# Designing a minibinder against a DJ-1/PfpI family protein

The target is a DJ-1/PfpI family protein from Staphylococcus hominis.

Target sequence, possibly a single domain: MENAFVSNKFITAICGAVDYLGKYKFLNTYQHAGNSLETLEQFSKYNSKFYFVLRQAIKDQNLVTANRTAALEFAELILKRFEFDSKEDIEKQIYM

Starting binder, our first reference: FKRERRRLLRRFRREVLRLRRRLRRARRRGELSKELEEELYDRQIEARKKFLIKMFKIKAKEGDPKEEVFLLVSFSNGSVEIYKLKVNN

Predicted starting complex, target first:
């Protein structure tokens, strides 16, 4: 994972995968969502609490993170980033 | 390719909404165990994983893939799955 962040790769993580990123100090100053800030704060290397956001999913730079409830919102962010359809049509297909 | 992607998105959305309705119904009836809740969220995450893998494969056929995407997925058992996908920009 470290090489992916250094190489500016696009990284997506949902549910406990965000905890993995926090445990191994990959979240740094990225805004991120997750299942529980309390769980993340238990990891000795996690120092990103001021960048944790109370949303189901969020994209910051090359990182998309989501909690377990956010399957649709997580997909929405990824579909928009890679322009699978127009933003308006993606929103219609997901929320309408 | 666009029609195929839209059809996949519609099916994915229907499955997630179906699973969310099961979760809400069980919660309302007082029948939502920890095991059932974990199963229903795991099924949604699995559906999303399969959907995105298919979508990236279709998009890769539409052009020359020049970007890599890492898809990190974890389920209630705590294991982390890592998928590296290729995509055009």
């Amino acid at each position: 994972m470290e090489n992916a962040f250094v190489s500016n790769k696009f990284i997506t993580a949902i549910c406990g995968a965000v905890d993995y990123l926090g445990k191994y100090k990959f979240l740094n100053t990225y805004q991120h969502a997750g299942n529980s800030l309390e769980t993340l704060e238990q990891f000795s290397k996690y120092n990103s609490k001021f960048y944790f956001v109370l949303r189901q999913a969020i994209k910051d730079q090359n990182l998309v993170t989501a909690n377990r409830t956010a399957a649709l919102e997580f997909a929405e962010l990824i579909l928009k980033r890679f322009e699978f359809d127009s933003k308006e049509d993606i929103e219609k297909q997901i929320y309408m | 390719f666009k029609r195929e992607r839209r059809r996949l998105l519609r099916r994915f959305r229907r499955e997630v909404l179906r699973l969310r309705r099961r979760l809400r119904r069980a919660r309302r009836r007082g029948e939502l165990s920890k095991e059932l809740e974990e199963e229903l969220y795991d099924r949604q995450i699995e559906a999303r994983k399969k959907f995105l893998i298919k979508m990236f494969k279709i998009k890769a056929k539409e052009g020359d893939p020049k970007e890599e995407v890492f898809l990190l997925v974890s389920f209630s058992n705590g294991s982390v799955e890592i998928y590296k996908l290729k995509v055009n920009n």

All structures and binding outcomes here are computed predictions, not measurements.

## Variant 1

Problem: Binder Y41 rests against target R68 and T69, and binder F56 against target I78, F82 and F84. With Y41F+F56N, is binding tightened or loosened?

Solution: Greatly loosened, by the look of the prediction. F41 keeps its partners, while N56 has no lasting contact. A polar amide probably suits this hydrophobic patch poorly, though neither substitution is tested alone.

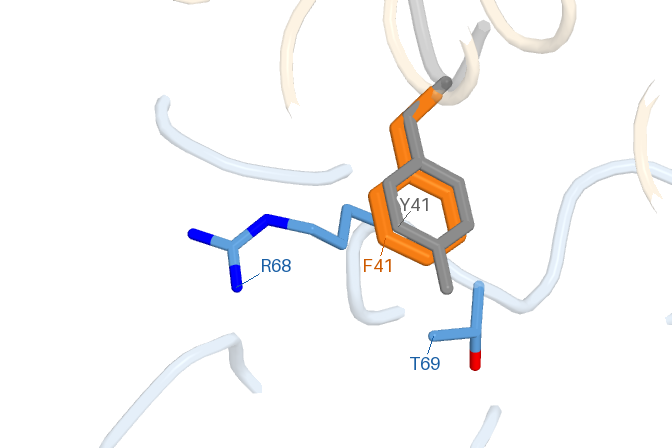
Y41F beside target R68 and T69, with the old side chain gray, the new one orange and target residues blue. Here and below, any dashes link polar atoms that lie close in one sampled model; the description keeps to bonds found in a majority of the models.

## Variant 2

Problem: Binder R6 forms salt bridges with target D85 and D89, while binder M55 and F56 both touch target F84. If R6P+M55E+F56W were the only difference from the reference, would binding remain the same?

Solution: No, it is predicted to fall sharply. P6 and E55 disengage, and W56 retains target I78 and F82 but loses F84. Proline is a plausible culprit, since it removes the charge pairing and can distort the first helix.

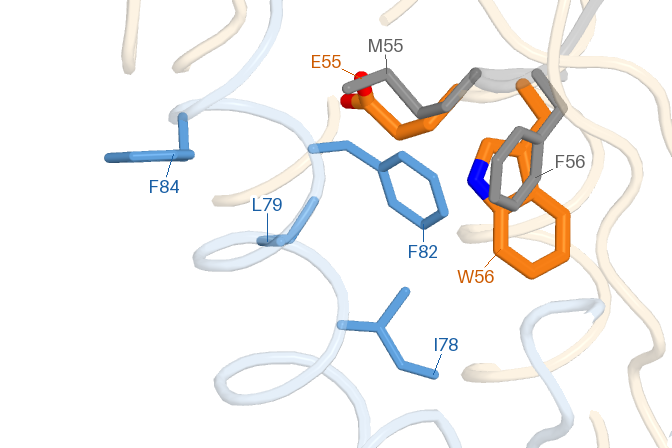
F56W and M55E near target I78, L79, F82 and F84.

## Variant 3

Problem: Binder K59 touches target F82 and F84. Binder L72, on a strand paired with the target's, touches target M1, A13, Y20 and L21. True or false: relative to the reference, K59D+L72A would favor binding.

Solution: False; it is expected to disfavor binding. D59 keeps only target F84. A72 preserves the backbone hydrogen bonds but packs against target A13 alone. Either side chain may now be too short.

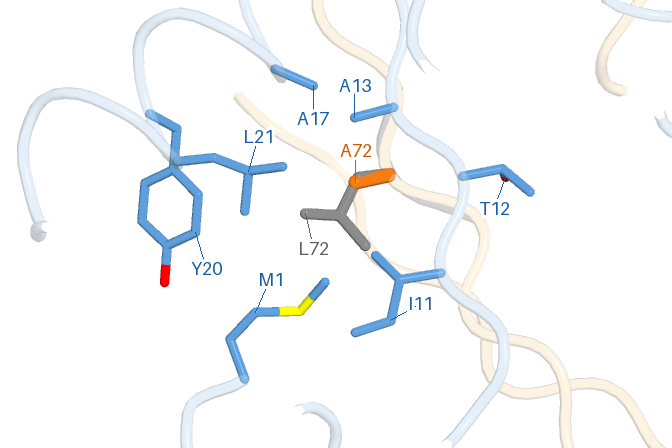
L72A among target M1, A13, Y20 and L21.

## Variant 4

Problem: Binder R13 hydrogen-bonds to the backbone of target Q93 and I94, while binder F56 and L72 cover separate hydrophobic patches. After R13L+F56G+L72K, does the binder bind more or less avidly?

Solution: Far less avidly, the prediction suggests. The binder cannot be placed reliably, so its new contacts are unknown. Glycine may destabilize the second helix, and lysine would bring charge to a nonpolar site.

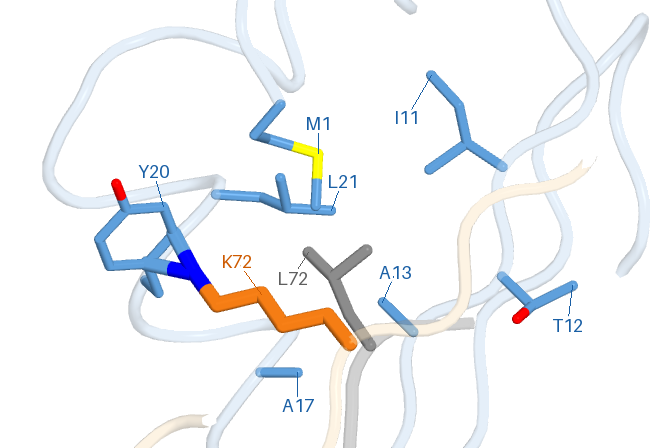
L72K, shown with target A13, Y20 and L21.

## Variant 5

Problem: Binder M55 and F56 share target F84, and binder L72 lies against target Y20 and L21. With M55R+F56L+L72Y, is binding tightened or loosened?

Solution: Loosened, as modelled. R55 and L56 touch target F84, but position 56 gives up target I78 and F82. Y72 trades target M1 for I11. Reduced packing at 56 or extra bulk at 72 could be responsible.

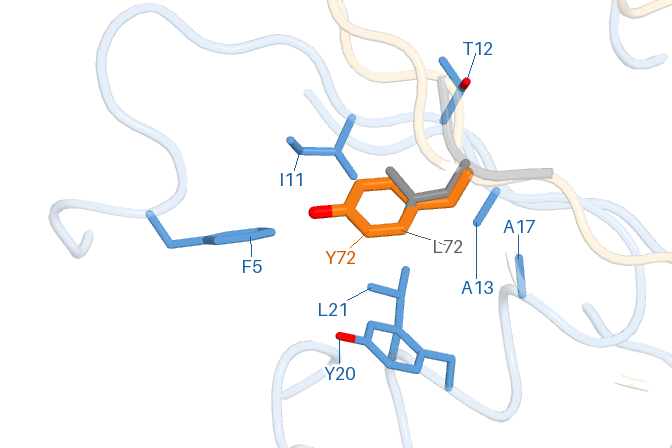
L72Y next to target I11, A13, Y20 and L21.

## Variant 6

Problem: Binder F51, in the second helix, leans on target L79. If F51H were the only difference, would binding remain the same?

Solution: No, predicted binding increases, and this becomes the reference. H51 only grazes target L79. Binder R13, R20 and R48 gain packing, while binder F12 loses some. Neighbors may be settling differently, but the contacts do not clearly explain the gain.

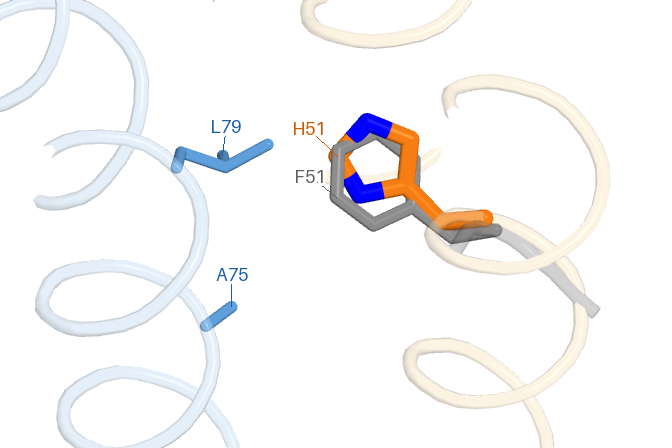
F51H beside target A75 and L79.

## Variant 7

Problem: Binder F56 and K59 meet at target F84, and binder L72 still covers target A13, Y20 and L21. True or false: F56I+K59L+L72W would favor binding.

Solution: False; computed binding is much weaker, and no trustworthy arrangement of the complex emerges. Tryptophan may be too large for the leucine's site, although its effect cannot be separated from the others.

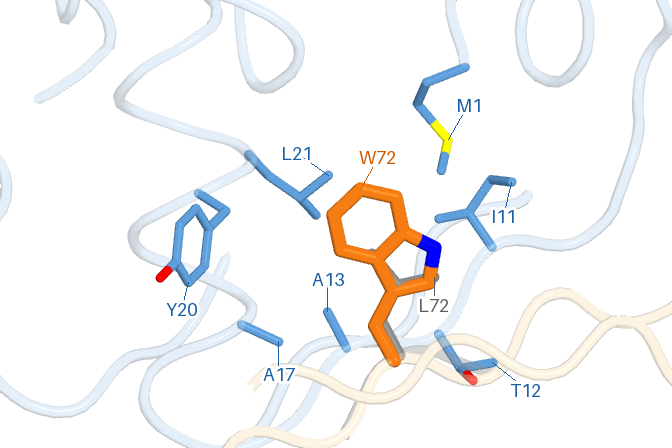
L72W, shown with target A13, Y20 and L21.

## Variant 8

Problem: Binder Y41 contacts the target loop at R68 and T69, and binder V87, on the second strand, contacts target F82. After Y41A+V87K, is binding more or less avid?

Solution: Much less avid, according to the prediction. Neither new residue stays in touch with the target. Alanine probably cannot reach the loop, and lysine is likely a poor replacement in a hydrophobic contact.

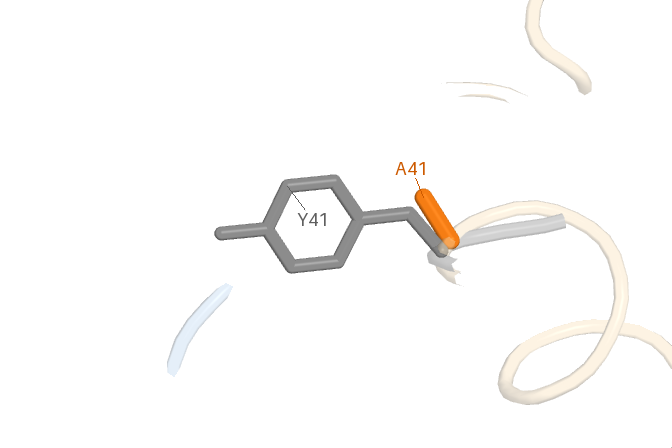
Y41A, with the old binder overlaid on the new pose and no target residue near enough to draw.

## Variant 9

Problem: Binder R5 hydrogen-bonds to the backbone of target F84, a residue that binder K59 also touches. With R5K+K59I, is binding tightened or loosened?

Solution: Loosened, going by the model. K5 lets go, while I59 shifts to target L79 and F82. Positive charge alone apparently does not reproduce the arginine's contact, but either substitution could account for the decline.

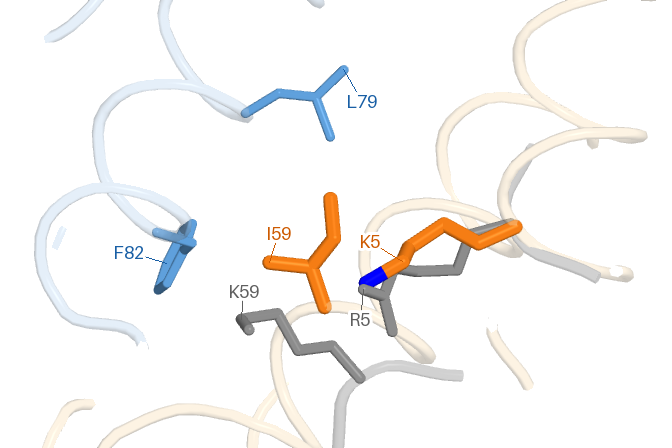
K59I and R5K with target L79 and F82, the old binder overlaid on the new pose.

## Variant 10

Problem: Binder I45 nestles against target I14, C15 and R68, and binder F70 against target M1, A4, K9 and I11. If I45F+F70Y were the only difference, would binding remain the same?

Solution: No, it is predicted to decrease. F45 keeps its partners and Y70 loses only target M1, so these contacts explain little. A ring may fit less comfortably than isoleucine at 45.

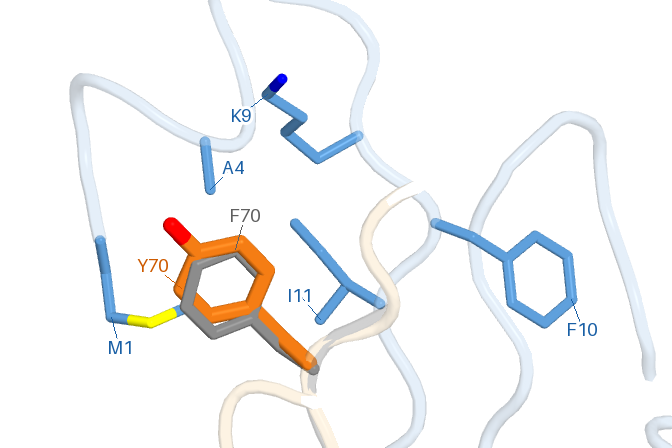
F70Y among target M1, A4, K9, F10 and I11.

## Variant 11

Problem: Binder R48 lies over target A71 and A75, and binder F56 over target I78, F82 and F84. True or false: R48A+F56I would favor binding.

Solution: True, as predicted, and both substitutions join H51 in the reference. A48 touches target A71, binder F12 and L52 gain contact with target A75, and I56 has no persistent partner. Removing a long, charged side chain may let the helices seat better, outweighing the lost ring, though that effect is not isolated.

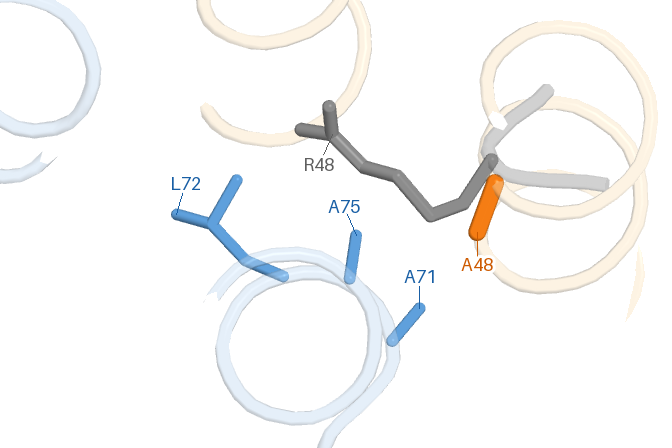
R48A facing target A71, L72 and A75.

## Variant 12

Problem: Binder V16 and L17 just brush target L72, while binder L71 contacts target F74. After V16P+L17E+L71F, does the binder bind more or less avidly?

Solution: Less avidly, it seems from the model. P16 packs against target L72, E17 stays marginal, and F71 retains target F74. With those contacts intact, the cost may lie within the binder, perhaps from proline interrupting a helix.

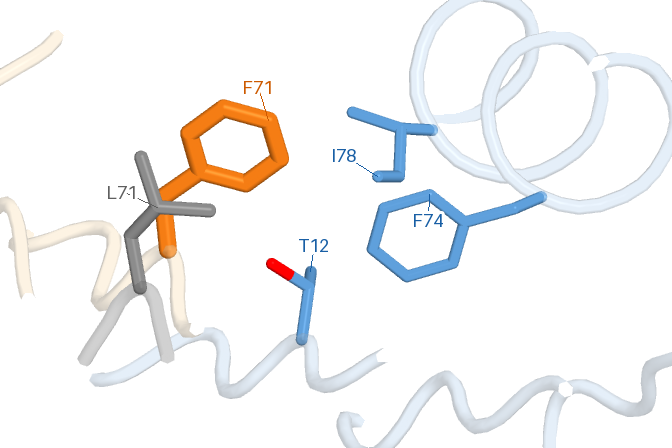
L71F near target T12, F74 and I78.

## Variant 13

Problem: Binder R5 touches target F84, binder F12 touches target L72 and A75, and binder E68 forms a salt bridge with target K9. With R5M+F12Y+E68K, is binding tightened or loosened?

Solution: Seemingly neither in the prediction, so the reference stands. M5 keeps its partner, and Y12 adds a hydrogen bond to the backbone of target A71. K68 loses the salt bridge but preserves strand pairing. Gains and losses may cancel.

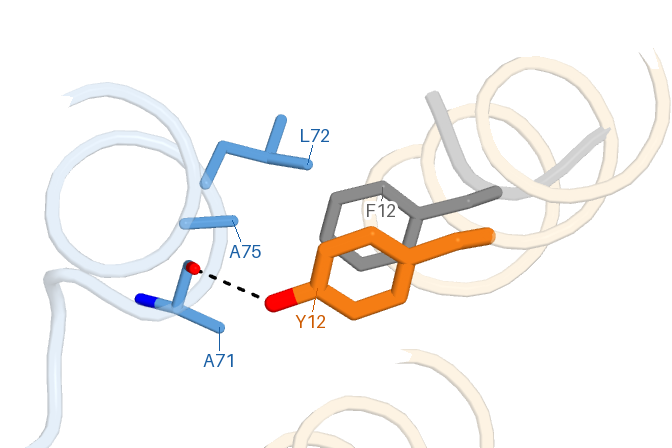
F12Y beside target A71, L72 and A75.

## Variant 14

Problem: Binder F70 lies against target K9 and I11, with its backbone bonded to target F10 and T12. If F70Y were the only difference, would binding remain the same?

Solution: Yes, computed binding is about the same, and F70 stays. Tyrosine reproduces the contacts, so its hydroxyl appears tolerated. This points toward I45F as the liability in variant 10, although the reference has since changed.

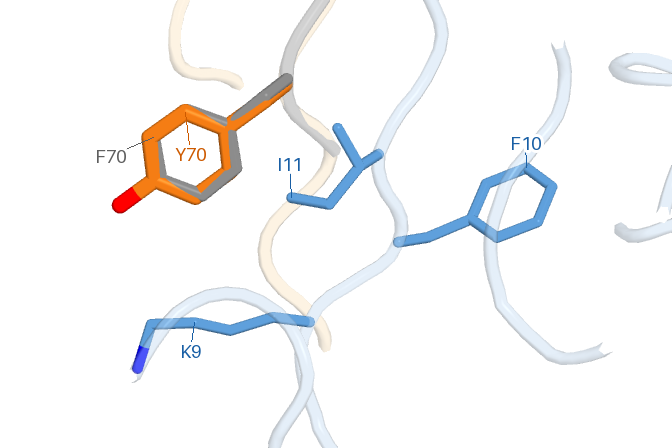
F70Y alongside target K9, F10 and I11.

## Variant 15

Problem: Binder R20 engages target T69 and E73, binder Y41 touches target R68 and T69, and binder E68 pairs with target K9. True or false: R20Q+Y41F+E68D would favor binding.

Solution: False; predicted binding is essentially unaffected, and nothing is carried forward. Q20 and D68 lose their salt bridges, while F41 keeps its packing. Those charge pairs and the tyrosine hydroxyl seem dispensable, which also casts suspicion on F56N in variant 1.

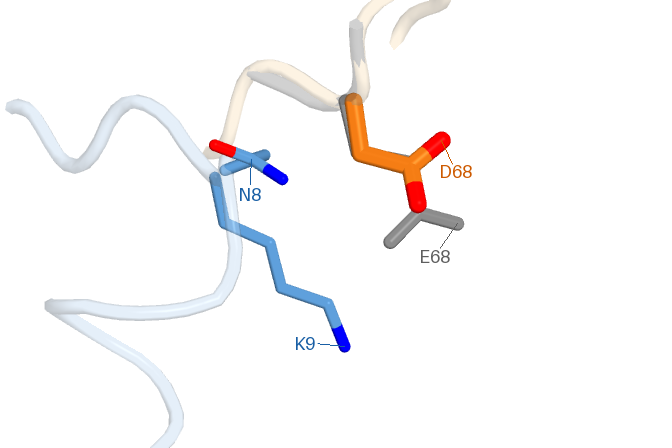
E68D next to target N8 and K9.

## Variant 16

Problem: Binder H51 skims target L79, binder M55 touches target L79 and F84, and binder I56 lacks a stable contact. After H51F+M55Q+I56F, is binding more or less avid?

Solution: More avid, the model suggests, making this the reference. F51 meets target A75 and L79, Q55 keeps target F84, and F56 regains target I78, F82 and F84. Restored aromatic packing at 56 is a likely contributor. Since histidine was favored at 51 earlier, we cannot assume that each substitution helps.

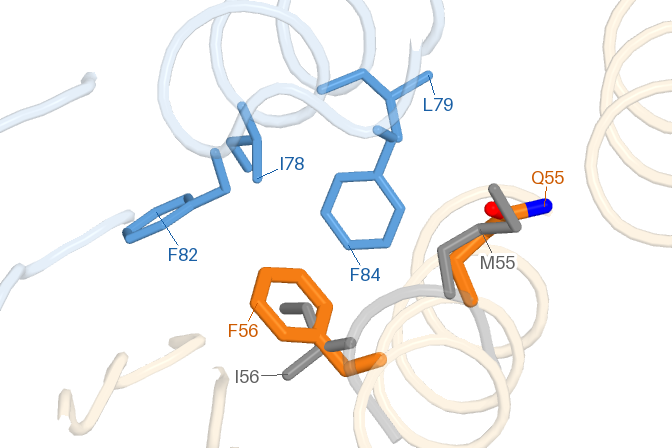
M55Q and I56F near target I78, L79, F82 and F84.

## Variant 17

Problem: Binder R20 bonds to the backbone of target T69 and pairs with target E73, while binder Q55 rests on target F84. With R20K+Q55E, is binding tightened or loosened?

Solution: Apparently neither, as computed, so the reference is kept. K20 retains the hydrogen bond without the salt bridge, and E55 still touches target F84. Tolerance of glutamate here suggests that variant 2 suffers mainly from its other substitutions.

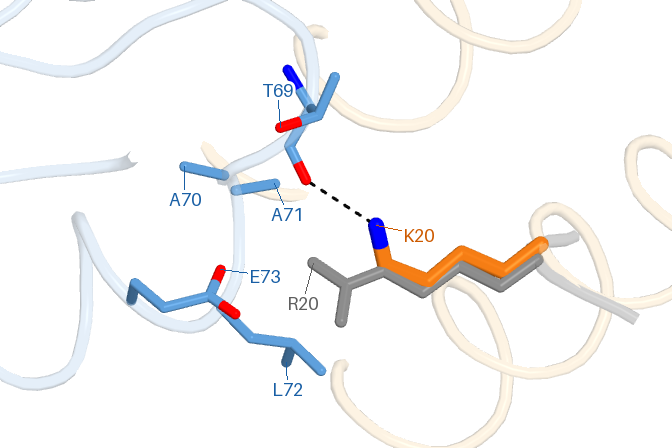
R20K near target T69, L72 and E73.

## What this target wants from a binder

The best design is variant 16, predicted to bind far better than the start. Positions 51 and 56 have returned to phenylalanine, so its net change is R48A+M55Q.

Final sequence: FKRERRRLLRRFRREVLRLRRRLRRARRRGELSKELEEELYDRQIEAAKKFLIKQFKIKAKEGDPKEEVFLLVSFSNGSVEIYKLKVNN

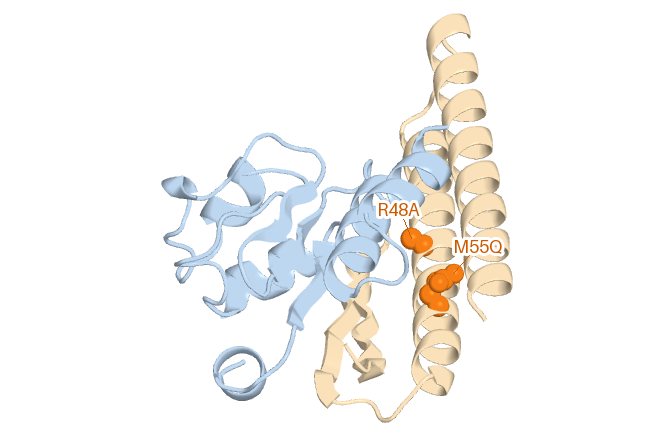
The final complex, with the target pale blue, the binder pale orange and the side chains of R48A+M55Q as orange spheres.

The predictions favor helices that cover the target's hydrophobic face. Binder L9, F12, F51 and L52 supply nonpolar packing, with a small alanine at 48 opposite target A71 and phenylalanine at 56 against target I78, F82 and F84. Histidine at 51 and isoleucine at 56 also appear in improved designs, so neither phenylalanine is indispensable.

They also favor a strand paired with the backbone of target F10, T12 and I14, carrying phenylalanine or tyrosine at binder position 70 and leucine at 72. Evidence from combined substitutions supports keeping the binder's aromatic ring at 41, isoleucine at 45, lysine at 59 and valine at 87. Binder positions 20, 55 and 68 accept several polar side chains.

The predictions argue against proline in the first helix, asparagine or glycine at 56, and tiny, charged or bulky replacements for binder L72, though each of these was tested only alongside other substitutions.